Student: How does a binder grip a site where strands offer greasy side chains and flat glycine patches, while the neighbouring loops present histidines, aspartates and backbone groups that favor hydrogen bonds? That is the problem posed by this AraC-type arabinose-binding/dimerisation domain-containing protein from Novosphingobium.

The target sequence: MTRTAVCIYAEADGGSRLVNLAIPLTRKVIAEDGTAHWEGIAPASIWGIASGDPNHATDWHPCGMAGLSITLEGEWEIEATDGTRRRLGPGDVLVMLDTTGTGHRSWPGGESRCLTMGVGFGEGVEDQMRALLAETLAAR

The starting minibinder, 81 residues long: SFYDAIDNAKNPEELVEAVKQILKKVFPGKDDDDEDIKDFIEYVKELIKNKMEENDDNGDDDVNLKKAKKMVKAALFLFIQ

Computed backbone of the complex, before any changes:
């Protein structure tokens, strides 16, 4: 079982793209040799909830680190360099992997305060998420 | 790269200036007098000060500055998104 997230990522030419990424829900997996492991559990490095003024529009920028942005209140839009846009609202998960290139830009989606939770990936998680992204892109 | 000013900063003062440069690029209509920008810059200064003043036996200004750069990138990630 998975939950769909939006992923912003960089291409080799310096552009960015948006794609749906299926994130595994937390579950116990039993291998053929009888050993057990858990999927859908990953360490975080830092987290916080942005508060204060409404989110302001941003110009093109990449992420300084890989992580999640989880919208708690309000709505906003993110745009990739190919001109595609995604609207994010309460409960939506954004996987941020555009750590190179031109990055993305964004706008508030309304007049209400937008509140987001940022979660920086912990050790090894960026590589795991990039592998999941590559698998997703290859299946297209 | 977009964050080169952070990576190339040689001291705390240059690191603060690097953060200011990045914020001007991300929020081109704002300046240092914007209340949210001003508050964030003061937080960044405190963050850097705390890292540079760590008193472990193997503390090194170059090592502490490198740690401060990592913390500053994390703070920018949370602030900008």
């Amino acid at each position: 079982m998975t939950r769909t997230a939006v992923c912003i990522y960089a291409e080799a030419d310096g552009g960015s793209r948006l794609v749906n990424l299926a994130i595994p829900l937390t579950r116990k997996v039993i291998a053929e040799d009888g050993t057990a492991h858990w999927e859908g559990i990953a360490p975080a490095s830092i987290w916080g909830i942005a508060s204060g003024d409404p989110n302001h529009a941003t110009d093109w920028h990449p992420c300084g680190m890989a992580g999640l942005s989880i919208t708690l209140e309000g709505e906003w839009e993110i745009e990739a360099t190919d001109g595609t846009r995604r609207r994010l609202g309460p409960g939506d998960v954004l996987v941020m992997l555009d750590t190179t290139g031109t990055g993305h830009r964004s706008w508030p989606g309304g007049e209400s305060r937008c509140l987001t939770m940022g979660v920086g990936f912990g050790e090894g998680v960026e590589d795991q998420m990039r592998a999941l992204l590559a698998e997703t892109l290859a299946a297209r | 790269s977009f964050y080169d000013a952070i990576d190339n900063a040689k001291n705390p003062e240059e690191l603060v200036e690097a953060v200011k440069q990045i914020l001007k690029k991300v929020f081109p209509g704002k300046d240092d007098d914007d209340e949210d920008i001003k508050d964030f810059i003061e937080y960044v200064k405190e963050l850097i000060k705390n890292k540079m003043e760590e008193n472990d036996d193997n503390g090194d200004d170059d090592v502490n500055l490198k740690k401060a750069k990592k913390m500053v990138k994390a703070a920018l990630f949370l602030f900008i998104q």

Tutor: It has to cover the nonpolar surface without stranding polar groups. All structures and binding effects here are computed, not measured. At the start, the binder's fourth helix lies against the target's strands, while its N-terminus and the region around the end of helix 2 meet the target loop running through H56 to G64. Each round builds on the best design so far and is compared with it.

Student: What happens with V26→H in helix 2 and F77→W in helix 4?

Tutor: The design ranks far lower. Binder H26 keeps valine's backbone hydrogen bond to target D59 but loses T58. W77 spreads further over the strands and bonds to the target's M65 backbone, while binder F2 and Y3 lose contacts around target P62. Either change could be responsible.

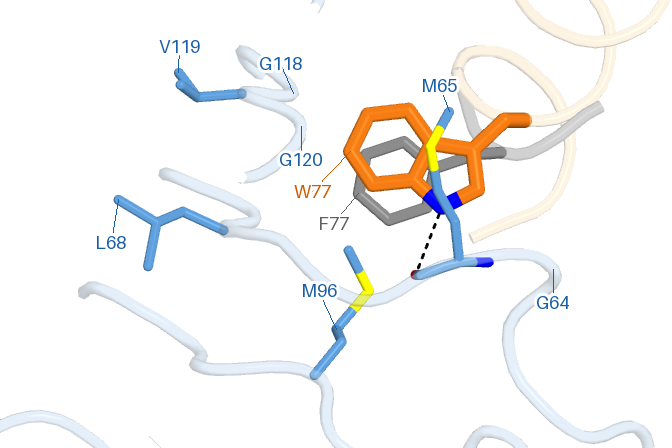
F77→W, with the old side chain gray, the new one orange, and target residues including M65, M96 and G118 blue. Throughout, dashed lines are the polar contacts of just the one model drawn; the discussion ignores those that don't recur across predictions.

Student: And F77→R with Q81→E at the C-terminus?

Tutor: The ranking holds about level. R77 gives up target G118 and V119 but bonds to the backbone of M65 and L68, while E81 trades target T116 for bonds to H61 and S69. New polar contacts may offset lost packing. Neither change is kept.

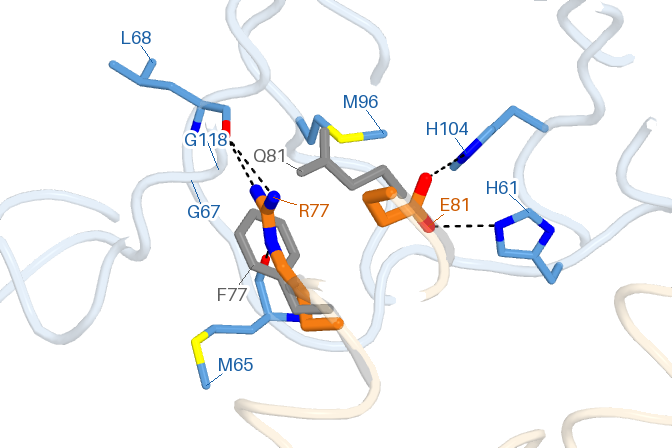
F77→R and Q81→E among target H61, M65, L68 and H104.

Student: What about K73→L and I80→M, both in helix 4?

Tutor: This ranks higher, and both carry forward. L73, like the lysine, only grazes the target near G64, and M80 rests against target H61 as isoleucine did. The contacts do not explain the gain or show which change supplies it.

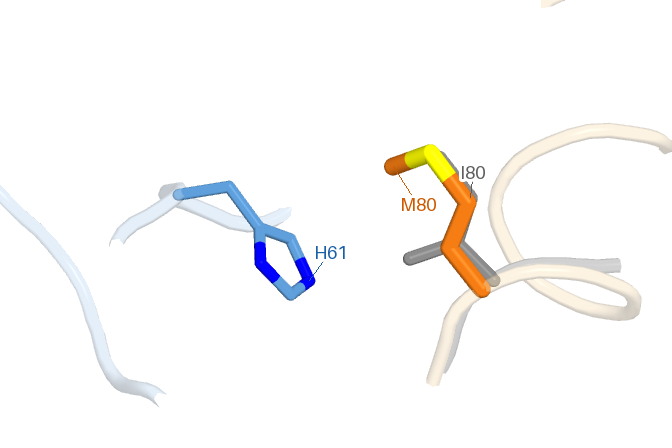
I80→M beside target H61.

Student: How do F2→W near the N-terminus and F79→Y in helix 4 fare?

Tutor: They rank lower. W2 meets the same target H61 and P62 as phenylalanine, and binder position 79 stays on the fringe, so no clear cause emerges.

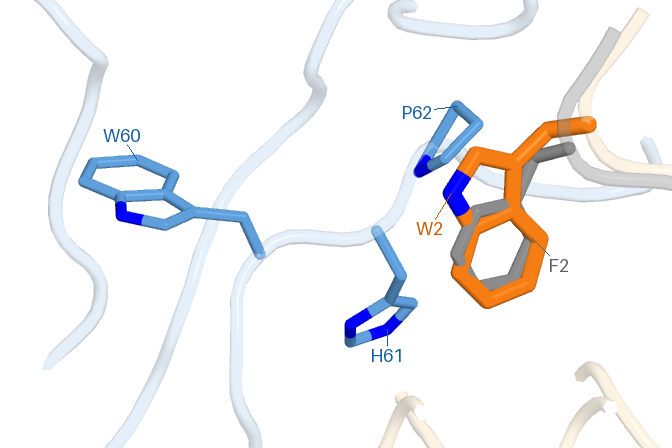
F2→W beside target W60, H61 and P62.

Student: Suppose V26→F comes with F27→Y in the adjoining loop?

Tutor: That pair ranks far lower, although both residues keep their partners along the target's H56 to H61 stretch. The contacts leave this unexplained, though a ring may fit poorly where the compact valine sat.

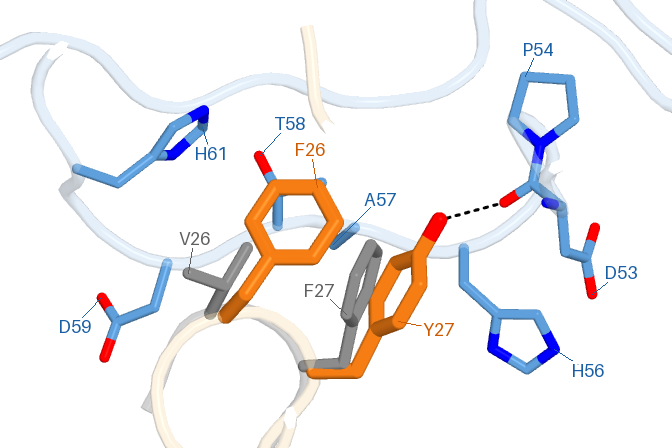
V26→F and F27→Y along target H56, T58, D59 and H61.

Student: What comes of F27→D with L78→S in helix 4?

Tutor: A far lower rank. D27 bonds to target H56 but loses T58. Leucine covered target I46, W47, G48 and G118, whereas serine hardly reaches the strand. Losing nonpolar cover in both places is the likely cost, despite a new salt bridge from binder K30 to target D53.

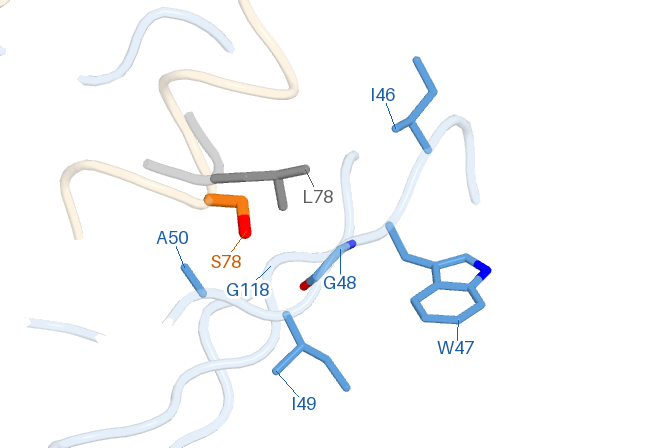
L78→S near target I46, W47, G48 and G118.

Student: And I6→V in helix 1 with K51→A in helix 3?

Tutor: The rank is essentially unchanged. Neither position has a lasting contact with the target before or after, and the changes are dropped.

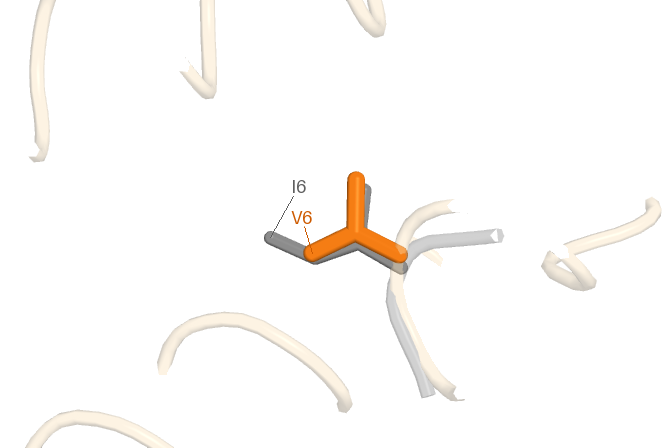
I6→V, with no target residue close enough to be drawn.

Student: What if F27→Y is paired with K30→Q in the same loop?

Tutor: It ranks about the same and is not kept. Y27 retains target H56 and T58 and adds A57, while Q30 stays against H56 without lysine's hydrogen bond. Since tyrosine is tolerated here, V26→F becomes the likelier cause of the drop when it accompanied F27→Y.

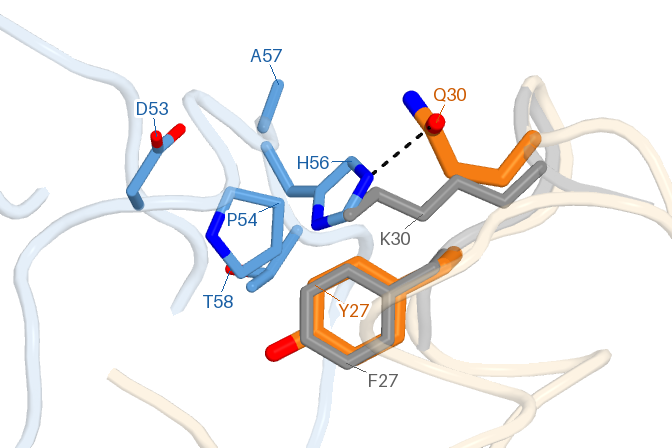
F27→Y and K30→Q beside target H56, A57 and T58.

Student: How does the round with F77→L and L78→S turn out?

Tutor: It ranks far lower. Binder F77 lay across target M65, G67, M96 and G118, and leucine keeps only M96. S78 bonds to the target's G48 backbone, which apparently cannot make up for the nonpolar contact the pair gives up.

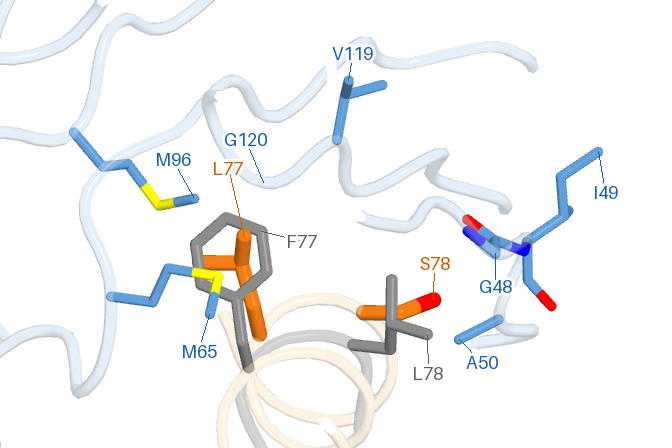
F77→L and L78→S near target G48, M65 and M96.

Student: What about changing both ends, with F2→L and Q81→R?

Tutor: There is no real movement in rank, so neither stays. L2 still meets target H61 and P62. R81 loses glutamine's bond to target S69 but lies against W76 and T116, and its backbone still bonds to H104.

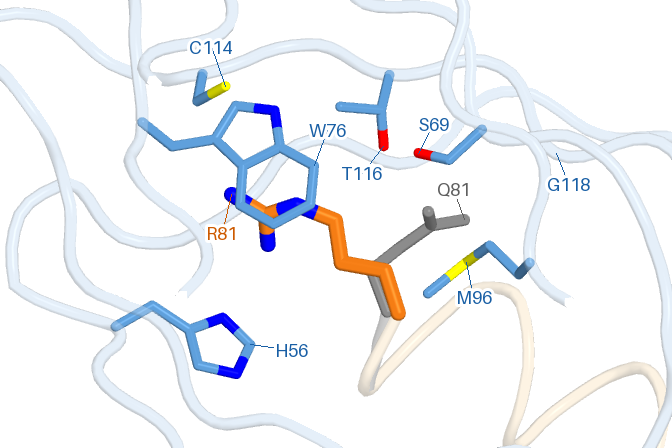
Q81→R among target S69, W76, M96 and T116.

Student: And F77→W with F79→L?

Tutor: That ranks alongside the best design so far, without replacing it. W77 keeps phenylalanine's partners, reaches others such as target I46 and V119, and bonds to the M65 backbone. Binder L79 loses a marginal contact. More contact need not mean stronger predicted binding. The result also casts suspicion on V26→H in the first round.

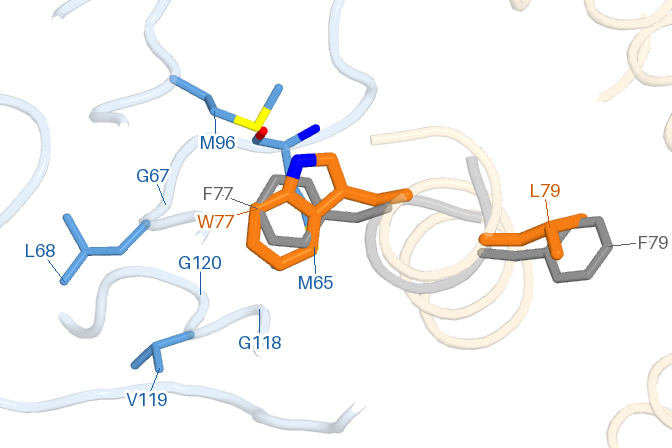
F77→W and F79→L, with target M65, G67, M96 and G118.

Student: What does F2→L do alongside its neighbour Y3→F?

Tutor: The design ranks lower. F3 still covers target P62, C63 and G64, but without the hydroxyl it loses the hydrogen bonds to the P62 and G64 backbone. L2 keeps its contacts and was tolerated earlier, so those bonds probably matter.

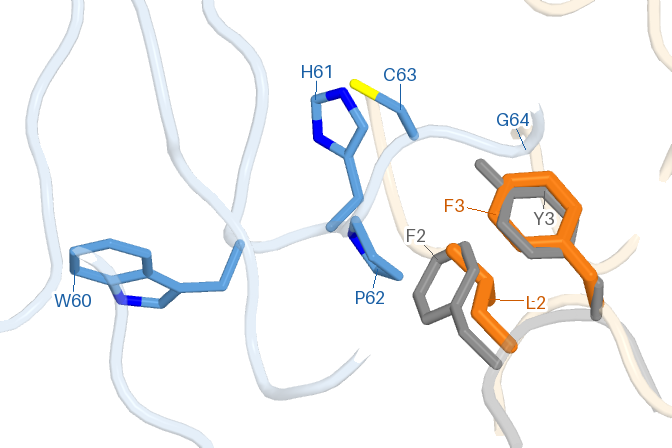
Y3→F and F2→L against target H61, P62, C63 and G64.

Student: How about F2→Y and Q81→G?

Tutor: They leave the rank about where it is and are set aside. Y2 keeps target H61 and P62. G81 loses the bond to target S69, yet its backbone bonds to H61 and H104, suggesting that this side chain is dispensable.

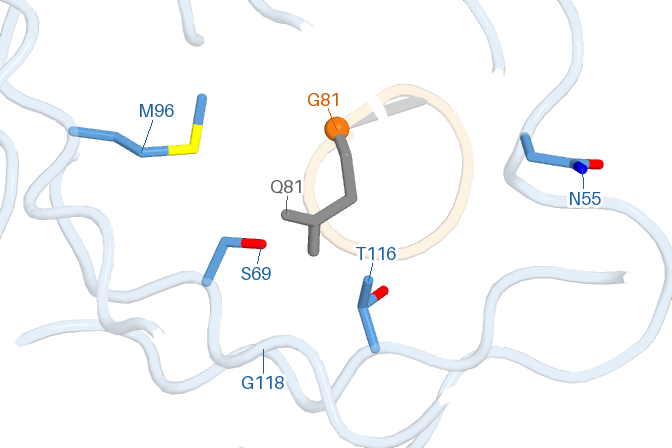
Q81→G near target S69, M96 and T116.

Student: What follows from D36→M in helix 3 with F77→L?

Tutor: A lower rank. M36 settles against target H56, where aspartate only skimmed D53. L77 loses target G67 and G118, and binder L78 slips off I46. Leucine may be too short to reach the glycine patch, though this round does not isolate it.

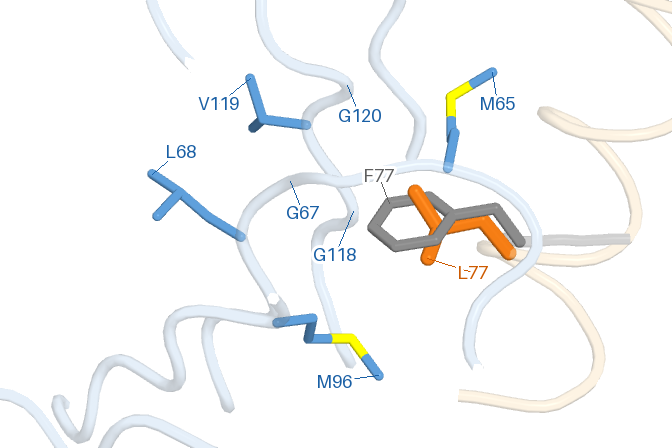
F77→L among target M65, G67, M96 and G118.

Student: And L73→A with A74→V in helix 4?

Tutor: These rank lower. A73 stays peripheral, and V74 adds target M65 to alanine's contact with I46. Meanwhile binder F77 trades target M96 for V119, and binder L78 loses I46. Valine's branching near the backbone may unsettle the helix, or losing L73 may matter.

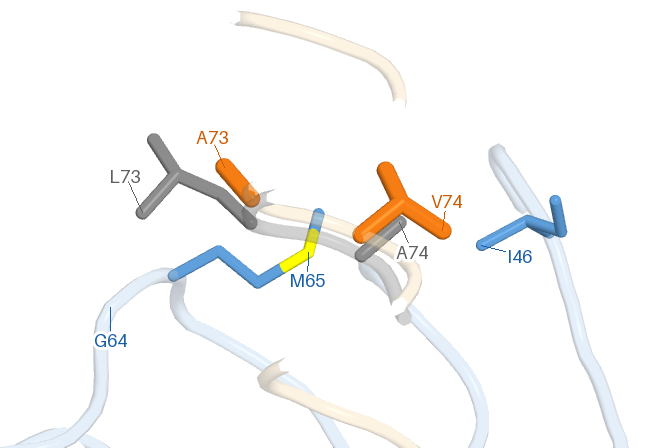
A74→V and L73→A beside target I46, G64 and M65.

Student: What about K70→F and A74→F on that helix?

Tutor: The pair ranks higher and becomes the best design so far. Lysine had no stable contact, whereas F70 lies on target I46 and M65. F74 extends beyond I46 to W47, G48, M65 and G118. Binder L78 cedes I46 and G118, while binder M71 gains I46 and binder D36 bonds to target H56. Flat rings plausibly suit this nonpolar surface, where glycines leave room, but the changes share the credit.

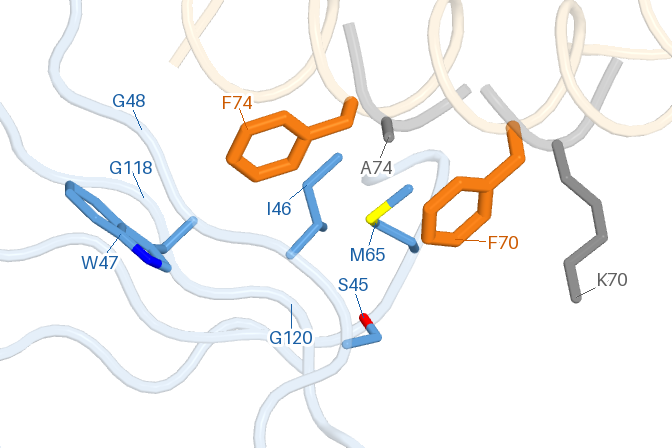
A74→F and K70→F against target I46, W47, G48, M65 and G118.

Student: How do K25→Q in helix 2 and P28→A in the following loop compare?

Tutor: They rank about equal and are not adopted. Binder position 25 still only brushes target D59, and alanine loses proline's contact with it, which suggests that contact contributes little.

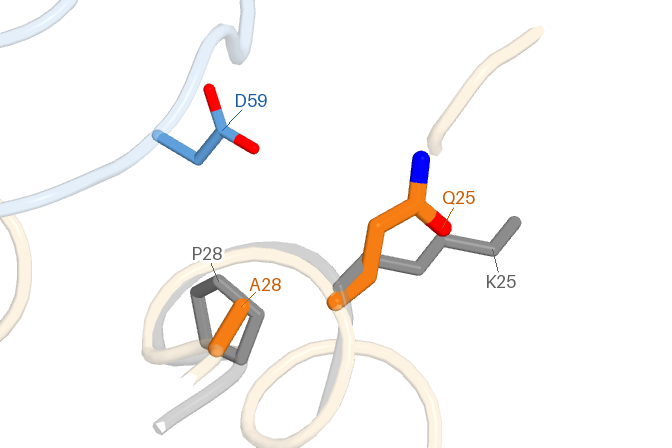
P28→A and K25→Q near target D59.

Student: And K25→I with G59→A in a binder loop?

Tutor: The ranking is much the same, so neither is kept. I25 remains at the edge of target D59, and binder position 59 makes no steady contact either way.

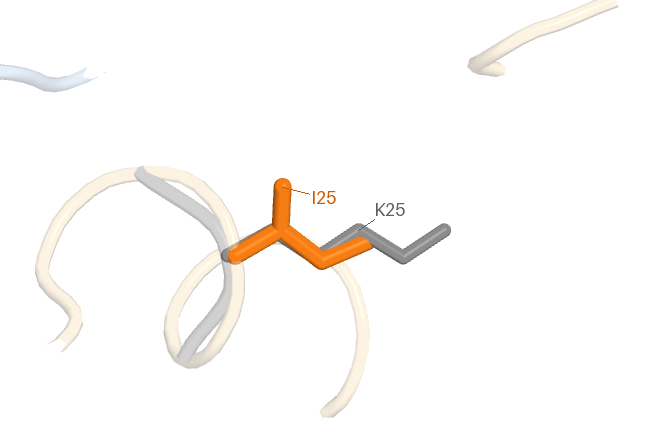
K25→I, with no target residue near enough to be drawn.

Student: Which design is best overall?

Tutor: The one carrying K70→F, K73→L, A74→F and I80→M. It ranks higher than the start, and its interface is predicted with confidence.

Its sequence: SFYDAIDNAKNPEELVEAVKQILKKVFPGKDDDDEDIKDFIEYVKELIKNKMEENDDNGDDDVNLKKAKFMVLFALFLFMQ

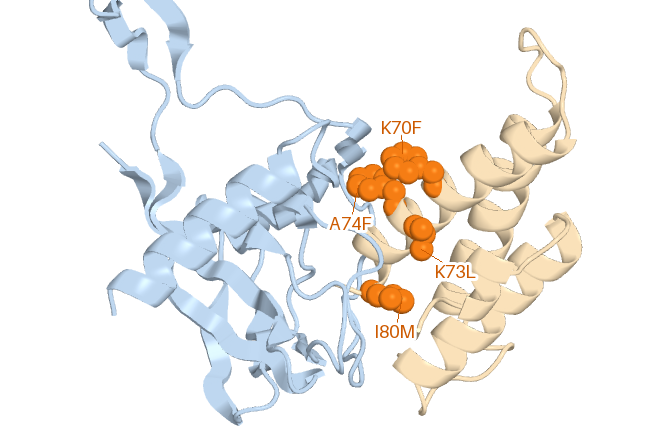
The whole final complex, with the target pale blue, the binder pale orange and side chains that differ from the start as orange spheres.

Student: So what does this target want from a binder?

Tutor: The predictions favor a broad nonpolar face on helix 4, with phenylalanines at 70 and 74 over target I46 and M65, and leucine at 78 beside target G48. Binder position 77 seems to need reach: phenylalanine serves, and tryptophan or arginine can be tolerated, while both designs with leucine rank lower. Binder L73 and M80 are favored as a pair, for unclear reasons.

Along the target loop, they favor a binder with tyrosine at 3 to bond to the backbone, compact valine at 26, and an aromatic ring at 27 against target H56 and T58. Binder positions 2 and 81 are more permissive, although F2→W with F79→Y ranks lower. They disfavor rings at 26, aspartate at 27, serine at 78, loss of the hydroxyl at 3, and A74→V with L73→A, with each warning inferred from paired changes.